The target was a PRD domain-containing protein from Streptomyces.

Target sequence: MSSLIDLLAETVAQTSRPVSDDDRAELLVLLTLVEQQSADETLSPTQERRLAIAVHALAFVRRMRDGERLDDLGPEVFAEVPEERLRDVRQLLALYCTPRAQTPSETEVLLFALHFEAARQSTSALDLPA

Starting minibinder sequence: MEELYERPFRAYAEDVVREARKRGKKSERLARLLLEATIEDFKEVFGVNDESLEEILEEVFSN

Here is the predicted structure of the unmutated complex.
């Protein structure tokens, strides 16, 4: 976990928005929940998938801190993601957000769900029937 | 020479599209949506102000 955050911090170190101490603390909480969910699902994401999720997580924690909202995606996208996936991600984000008095939009739930679903598809090709 | 964020994005996009193509047009559509959102994350996090990531995405979908 800390090595992924360190990698992200190194990658952005020369930008105008390097990873702050507050970013690190928030990322540690969120990415620990993400990695626990991945472990519960027996996912083995590639380093590139882990980094992409970490970049998304950084953008997410900053949006939640700043009170920024994403544009809505269409309802047809929600219909194409398994309901169990949306439910699990909604619960995960609630664990992160509720202690911070934050409420993630359904669009935030959907985007994290797409990352997990892509990782599951890569892993599931090896193993288990639905 | 590619920027530090371009190589990881390309590798991610190639992996996502490769797996989605095995599953059909619905999965490819979801992959494009995911990767478009990922481009916006990368732009925000890395301060990208050009269209290099969009060009990479289109290259990946072209093969």
């Amino acid at each position: 976990m800390s090595s992924l955050i360190d990698l992200l911090a190194e990658t952005v170190a020369q930008t105008s928005r390097p990873v702050s101490d507050d970013d690190r603390a928030e990322l540690l909480v969120l990415l620990t929940l993400v990695e626990q969910q991945s472990a519960d699902e027996t996912l083995s994401p590639t380093q590139e998938r882990r980094l992409a999720i970490a970049v998304h997580a950084l953008a997410f924690v900053r949006r939640m801190r700043d009170g920024e909202r994403l544009d809505d995606l269409g309802p047809e996208v929600f219909a194409e993601v398994p309901e169990e996936r949306l439910r699990d991600v909604r619960q995960l984000l609630a664990l992160y957000c509720t202690p911070r008095a934050q409420t993630p939009s359904e669009t935030e739930v959907l985007l994290f769900a797409l990352h997990f679903e892509a990782a599951r598809q890569s892993t599931s090709a090896l193993d288990l029937p639905a | 020479m590619e920027e530090l964020y371009e190589r990881p994005f390309r590798a991610y996009a190639e992996d996502v599209v490769r797996e989605a193509r095995k599953r059909g047009k619905k999965s490819e559509r979801l992959a494009r949506l995911l990767l478009e959102a990922t481009i916006e994350d990368f732009k925000e996090v890395f301060g990208v102000n050009d269209e290099s990531l969009e060009e990479i995405l289109e290259e990946v979908f072209s093969n």

All structures and effects on binding described here were predicted by computer, and none was measured in a laboratory.

The first variant changed binder Arg29, a residue of helix 2 that formed a salt bridge with target Glu80, to His. The predicted hold on the target was neither tighter nor looser, and the parent sequence was kept. His29 only grazed Glu80, which suggested that the salt bridge contributed little.

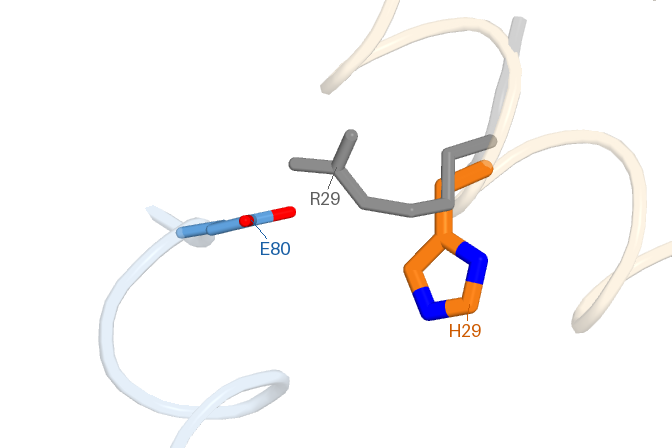
Arg29 to His is shown beside target Glu80, with the old side chain gray, the new one orange and target residues blue. Each close-up shows one of several predicted models, with close polar atoms joined by dashes; the text follows the consensus of the predictions, so the two can differ.

Binder Phe46, which rested against target Thr11, Val12 and Val55 from helix 2, was changed to Asp. This amounted to a loss for predicted binding, and Phe stayed. Asp46 touched only target Thr15, probably because a charged carboxylate was poorly suited to the largely nonpolar patch that the ring had covered.

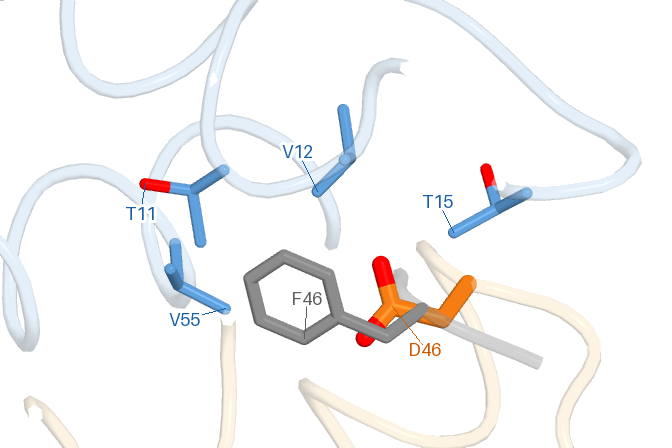
Phe46 to Asp is shown with target Thr11, Val12, Thr15 and Val55.

Binder Asp41 in helix 2 was changed to Ala. The Asp had hydrogen-bonded to target His56, touched Ala59 and formed a salt bridge with Arg63. The replacement strengthened computed binding and entered the parent sequence. Ala41 lay against target Val55, while binder Leu33 gained target Leu73 and Leu114, and binder Glu19 reached target Gln121. A small nonpolar side chain may have let the helix settle closer without the cost of stripping water from a charge.

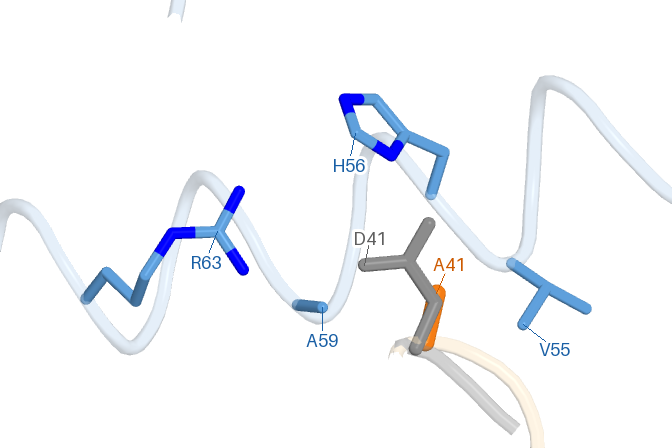
Asp41 to Ala is shown with target Val55, His56, Ala59 and Arg63.

The next variant combined Tyr12 to Phe and Arg23 to Ala in helix 1 with Leu30 to Ile in helix 2. On the target, Tyr12 had touched Glu48, Arg49 and Ala52 and hydrogen-bonded to His115, Arg23 had bonded to the Gln121 backbone, and Leu30 had met Glu80, Val81 and Leu114. The modelled grip was about the same, and none was adopted. Phe12 lost His115, Ala23 scarcely reached the target, and Ile30 moved to target Ala118. New hydrogen bonds, from binder Asp15 to target Thr46 and binder Ser27 to target Gln121, may have compensated.

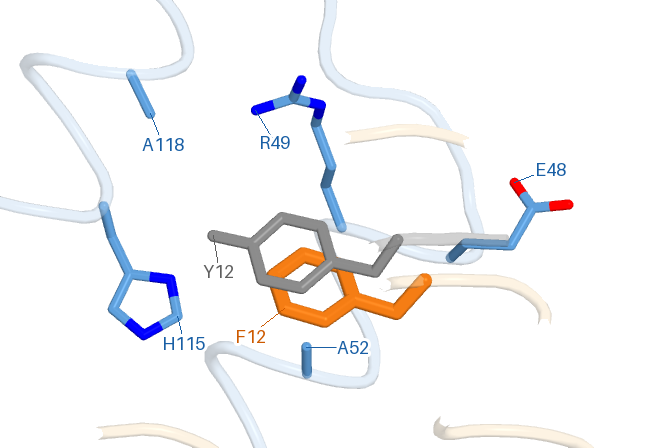
Tyr12 to Phe is shown with target Glu48, Arg49, Ala52 and His115.

Pro8 to Tyr in helix 1 was tried with Lys26 to His and Leu34 to Gln in helix 2. Pro8 had contacted target Leu51, Lys26 target Glu80, and Leu34 target Leu114 and His115. The result was a large predicted loss, and the set was discarded. Tyr8 added target Thr11 and His26 hydrogen-bonded to Glu80, but Gln34 lost His115, and binder Leu33 and Ala41 lost packing. A polar amide in a nonpolar contact was a plausible cause, although it was not tested alone.

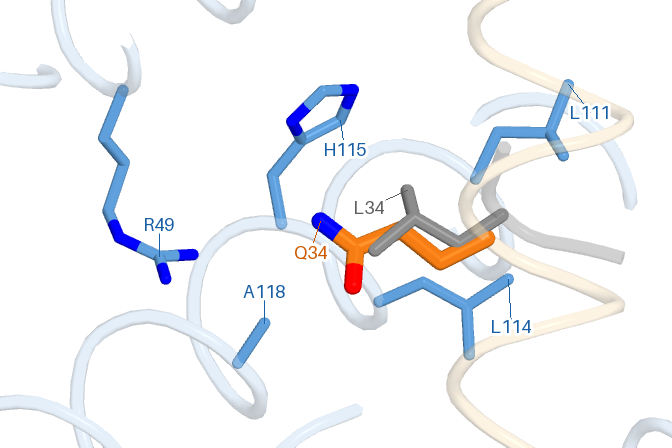
Leu34 to Gln is shown with target Leu111, Leu114 and His115.

Binder Leu30, lying against target Glu80, Val81 and Leu114, was next changed to Phe. This rendered the binder less potent in the model, so Leu remained. The ring reached target Glu117 and Ala118 but left Val81, and binder Lys26 and Leu33 also gave up contacts. Its bulk may have disturbed the fit of its neighbors.

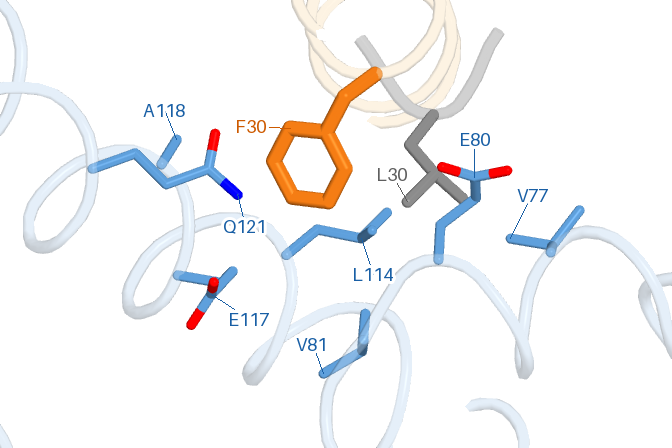
Leu30 to Phe is shown with target Glu80, Val81, Leu114, Glu117 and Ala118.

Binder Phe42 in helix 2, which covered target Ala52 and Val55, was changed to Arg. The predicted hold became looser, and the parent sequence stood. Arg42 merely brushed Val55, and binder Pro8, Ala11 and Tyr12 lost interactions too. This nonpolar spot apparently suited an aromatic ring better than a flexible, charged chain.

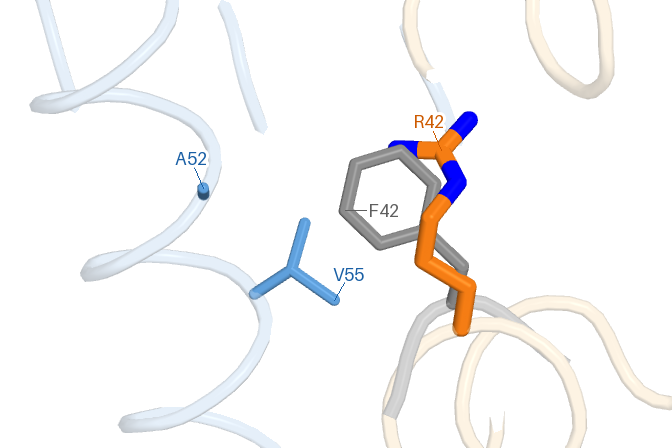
Phe42 to Arg is shown with target Ala52 and Val55.

Another variant joined Lys26 to Asn, Leu34 to Met and Ala41 to Tyr, all in helix 2. Lys26 had touched target Glu80, Leu34 target Leu114 and His115, and Ala41 target Val55. Computed binding suffered heavily, and none was kept. Asn26 had no lasting contact, Met34 retained only Leu114, and Tyr41 exchanged Val55 for target His56, Ala59 and Leu111. The large ring may have propped the helix away, since binder Leu33 also lost packing, but the replacements could not be judged separately.

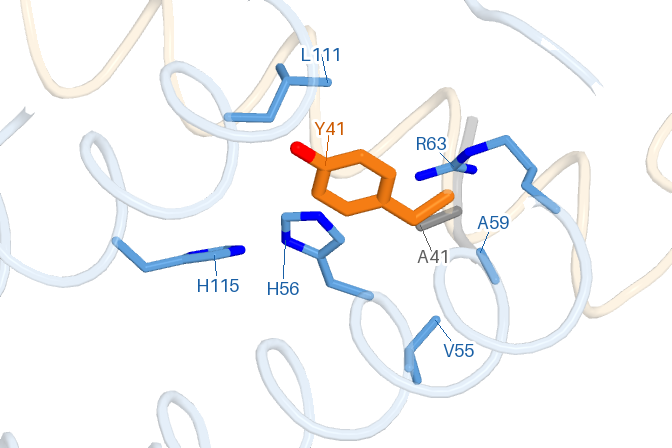
Ala41 to Tyr is shown with target Val55, His56, Ala59 and Leu111.

Binder Val45 in helix 2, nestled against target Val55, Leu58 and Ala59, was changed to Leu. The binder was predicted to be far less potent, and Val was retained. Leu45 touched the same residues, so the contacts did not explain the drop. Possibly the site fitted the short, beta-branched Val too closely to accept a longer chain.

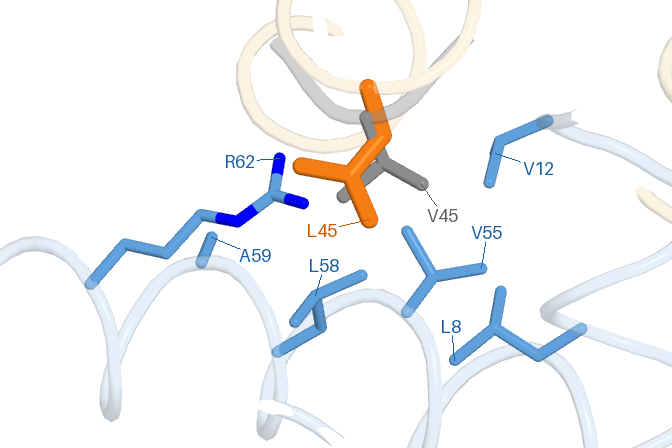
Val45 to Leu is shown with target Val55, Leu58 and Ala59.

Glu19 to Asp in helix 1 came together with Ala37 to Val and Ala41 to Leu in helix 2. Glu19 had contacted target Gln121 and Ser122, Ala37 target Leu111, and Ala41 target Val55. The expected hold was much looser, and the variant was dropped. Asp19 formed a salt bridge with target Arg49 and a hydrogen bond with Ser122, Val37 stayed on Leu111, and Leu41 shifted to target His56. Enlarging both alanines may have crowded the interface, though no single replacement could be blamed.

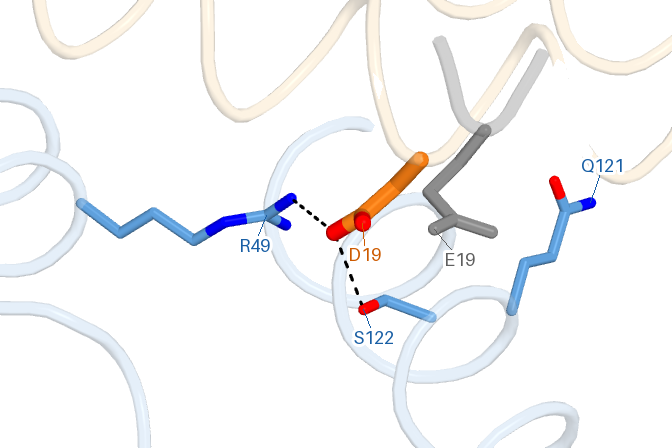
Glu19 to Asp is shown with target Arg49, Gln121 and Ser122.

The binder next received Tyr12 to Asp, Leu33 to Phe and Leu34 to Trp. Tyr12 had spanned target Glu48, Arg49, Ala52 and His115. In helix 2, Leu33 had met target Leu73, Val77 and Leu114, and Leu34 target Leu114 and His115. The prediction was a severe loss for binding, leaving the parent sequence unchanged. Asp12 paired with Arg49 but left Ala52 and His115, while both new rings spread onto target Leu111 and other residues. Binder Glu19, Arg23 and Ala41 lost interactions, suggesting that the combination spoiled the overall fit despite its new contacts.

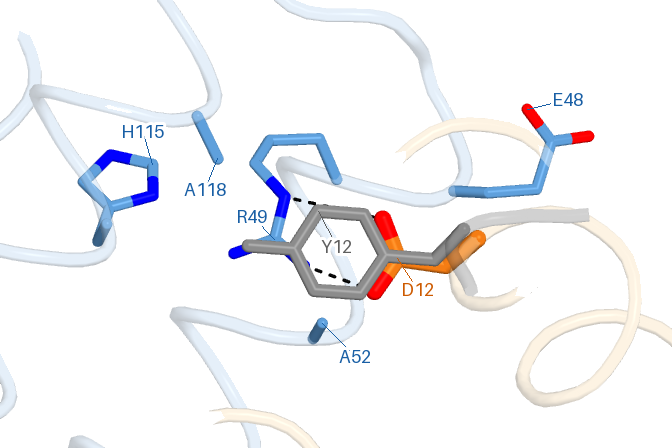
Tyr12 to Asp is shown with target Glu48, Arg49, Ala52 and His115.

Binder Ala11 in helix 1, which leaned on target Glu48, was changed to Ser. This made the binder neither more nor less potent in the model and was not carried forward. Ser11 kept the same contact, so either small side chain seemed acceptable there.

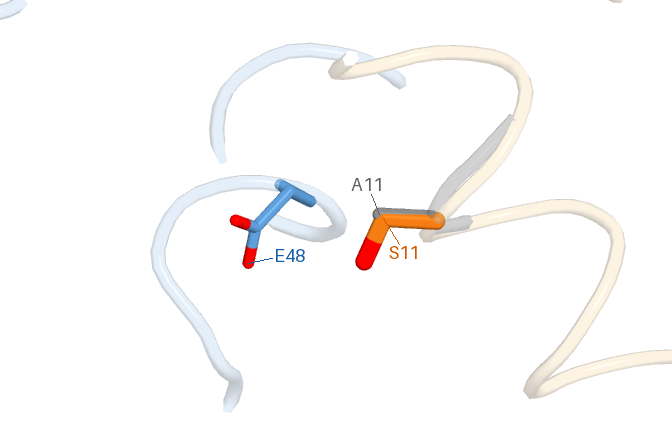
Ala11 to Ser is shown with target Glu48.

Met1 to Ser, in the binder's N-terminal loop, was combined with Thr38 to Ser and Phe46 to Met in helix 2. Met1 had made no stable contact, Thr38 had skimmed target Ala52 and His115, and Phe46 had covered target Thr11, Val12 and Val55. The predicted hold was tighter, and all three joined the parent sequence. Ser1 remained free, Ser38 skimmed His115, and Met46 kept Thr11 and Val12. Binder Asp15 traded a hydrogen bond with target Ser122 for one with Thr46, binder Arg23 gained the Ser122 backbone, and binder Tyr12 lost His115. The benefit may have come from this reseating of helix 1, but no one replacement could be credited.

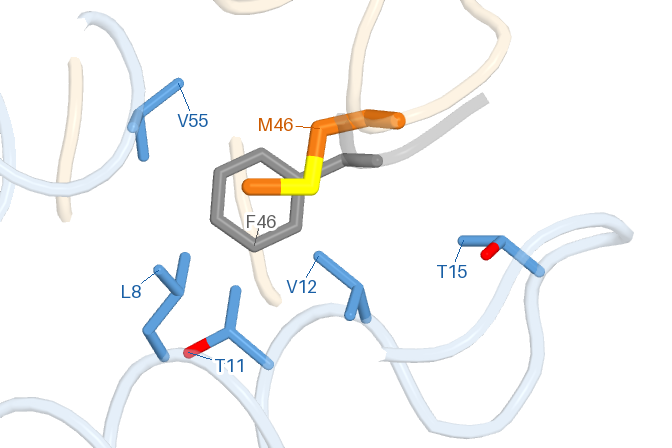
Phe46 to Met is shown with target Thr11, Val12 and Val55.

Binder Asp15 in helix 1, now hydrogen-bonded to target Thr46 and salt-bridged to target Arg49, was changed to Val. This was a major loss for computed binding, and Asp stayed. Val15 made no persistent contact, and binder Arg23 lost its bonds to the backbone of target Ser122 and Ser124. The carboxylate probably anchored helix 1 through polar interactions that Val could not supply.

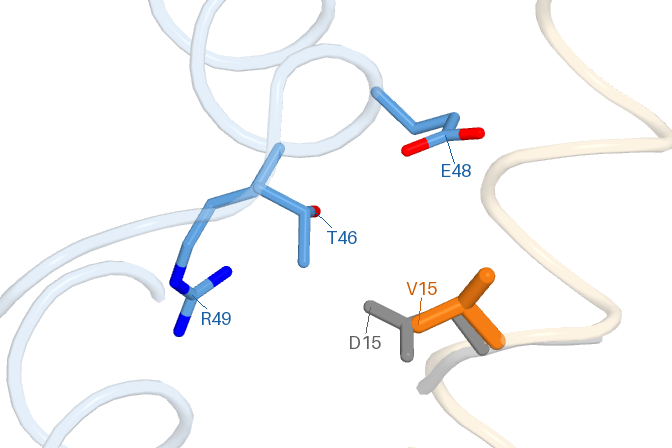
Asp15 to Val is shown with target Thr46, Glu48 and Arg49.

Binder Ala37, by then only lightly touching target Leu111 and Leu114, was changed to Gly. Predicted potency was essentially unaltered, and the parent sequence kept Ala. Gly37 still grazed Leu111, implying that the methyl group had added little.

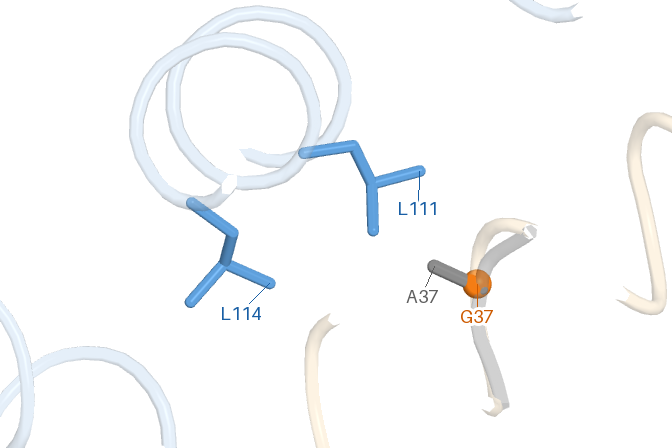
Ala37 to Gly is shown with target Leu111 and Leu114.

Binder Glu40, a helix 2 residue without a consistent target partner, was changed to Gln. The modelled hold neither tightened nor loosened, and Glu remained. Gln40 also stayed clear of the target, so the charge there was probably unimportant for binding.

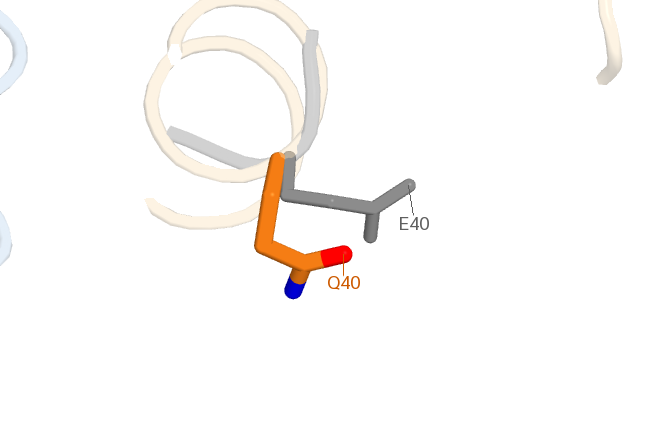
Glu40 to Gln is shown, with no target residue near enough to draw.

Binder Met46, resting on target Thr11 and Val12, was changed to Asn. For predicted binding this was a non-event, and Met was kept. Asn46 moved to target Thr15, as Asp had earlier. Binder Ser1 and Tyr5 picked up target Thr11, while binder Asp15 and Arg23 lost hydrogen bonds. The new contacts may have offset the losses, or a neutral amide may have been easier to accommodate than a charge.

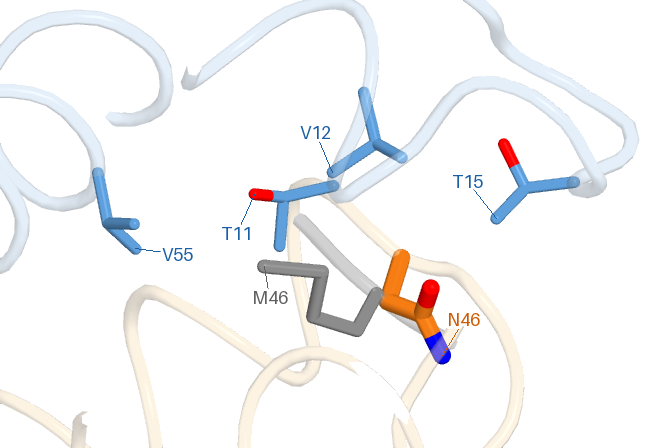
Met46 to Asn is shown with target Thr11, Val12, Thr15 and Val55.

Glu19 to Leu in helix 1 was tried with Leu30 to Pro and Glu44 to Gln in helix 2. Glu19 had touched target Ser122, and Leu30 target Glu80, Leu114, Glu117 and Ala118. Glu44 had formed a salt bridge with target Arg63 near the like charge of target Glu68. The set made the binder much less potent in the prediction and was rejected. Leu19 kept Ser122 and Gln44 hydrogen-bonded to Arg63, but Pro30 retained only Glu80. Proline, which lacks the backbone amide hydrogen that a helix uses, was the likeliest cause, though its effect was not isolated.

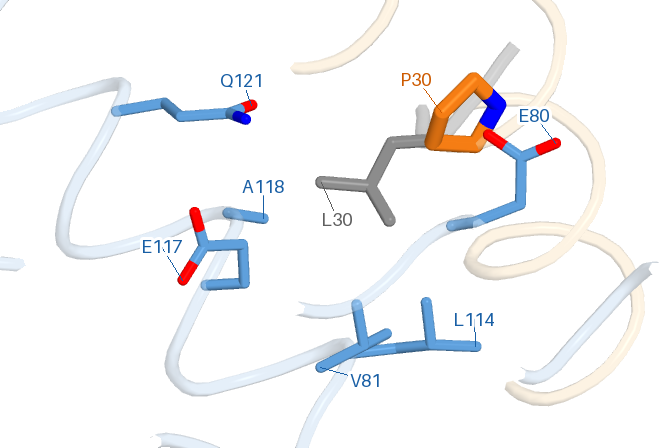
Leu30 to Pro is shown with target Glu80, Leu114, Glu117 and Ala118.

Binder Arg23, hydrogen-bonded to the backbone of target Gln121, Ser122 and Ser124, was changed to Leu. The computed hold was looser, and Arg stayed. Leu23 merely rested on Gln121, and the binder shifted, pulling its Tyr12 off target Glu48 and Arg49 and bringing its Asp15 near the like charge of Glu48. The arginine probably helped fix the orientation of this parent sequence, although Ala had been tolerated in an earlier one alongside other replacements.

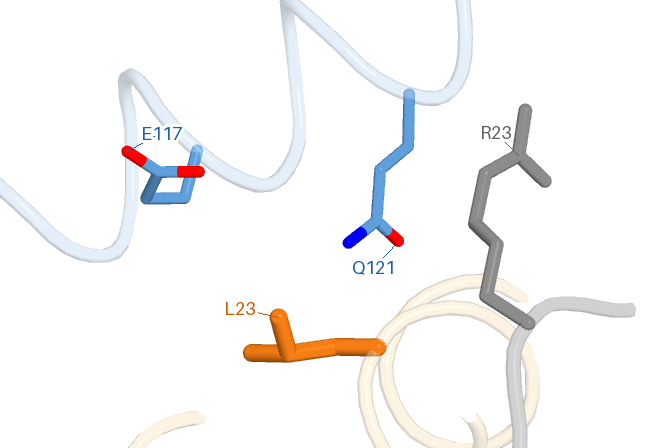
Arg23 to Leu is shown with target Glu117 and Gln121, the old binder being laid onto the new pose.

The best design overall carried Asp41 to Ala together with Met1 to Ser, Thr38 to Ser and Phe46 to Met. It was predicted to bind far better than the starting sequence, and its interface was modelled with confidence.

Final sequence: SEELYERPFRAYAEDVVREARKRGKKSERLARLLLEASIEAFKEVMGVNDESLEEILEEVFSN

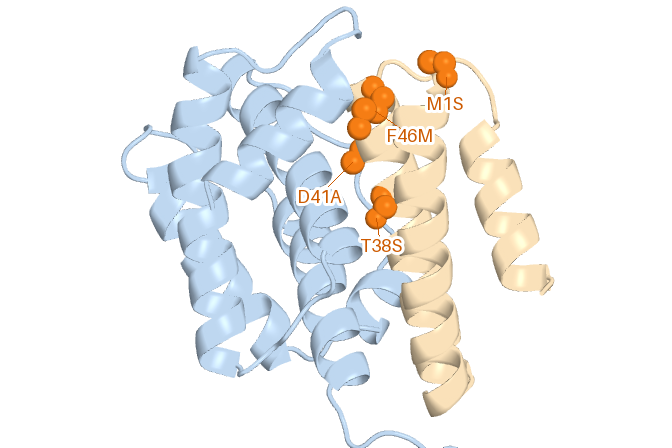
The final complex is shown with the target pale blue, the binder pale orange and the side chains that differ from the start as orange spheres.

Against this target, the predictions favored a binder with polar anchors on helix 1 and a closely fitted nonpolar face on helix 2. The anchors were Asp15, paired with target Arg49 and Thr46, and Arg23, bonded to the target backbone at Gln121, Ser122 and Ser124. Helix 2 did best with a small Ala41, an aromatic Phe42 and a compact Val45 around target Val55, and with an aliphatic Leu30 near target Leu114. Binder Leu33, Leu34 and an aromatic residue at position 12 also lay in the interface, although the evidence for them came only from combined replacements. Binder positions 11, 29, 37 and 40 tolerated the single replacements tried, and position 46 accepted Met or Asn.

The predictions disfavored Arg at binder position 42, Asp at 41 or 46, larger side chains at 30 or 45, and nonpolar replacement of either anchor on its own. Less certainly, they argued against bulk at position 41, replacement of Leu34 and proline within helix 2. Extra contacts and salt bridges did not reliably improve predicted binding, which seemed to depend more on side chains that let both helices lie against the target together.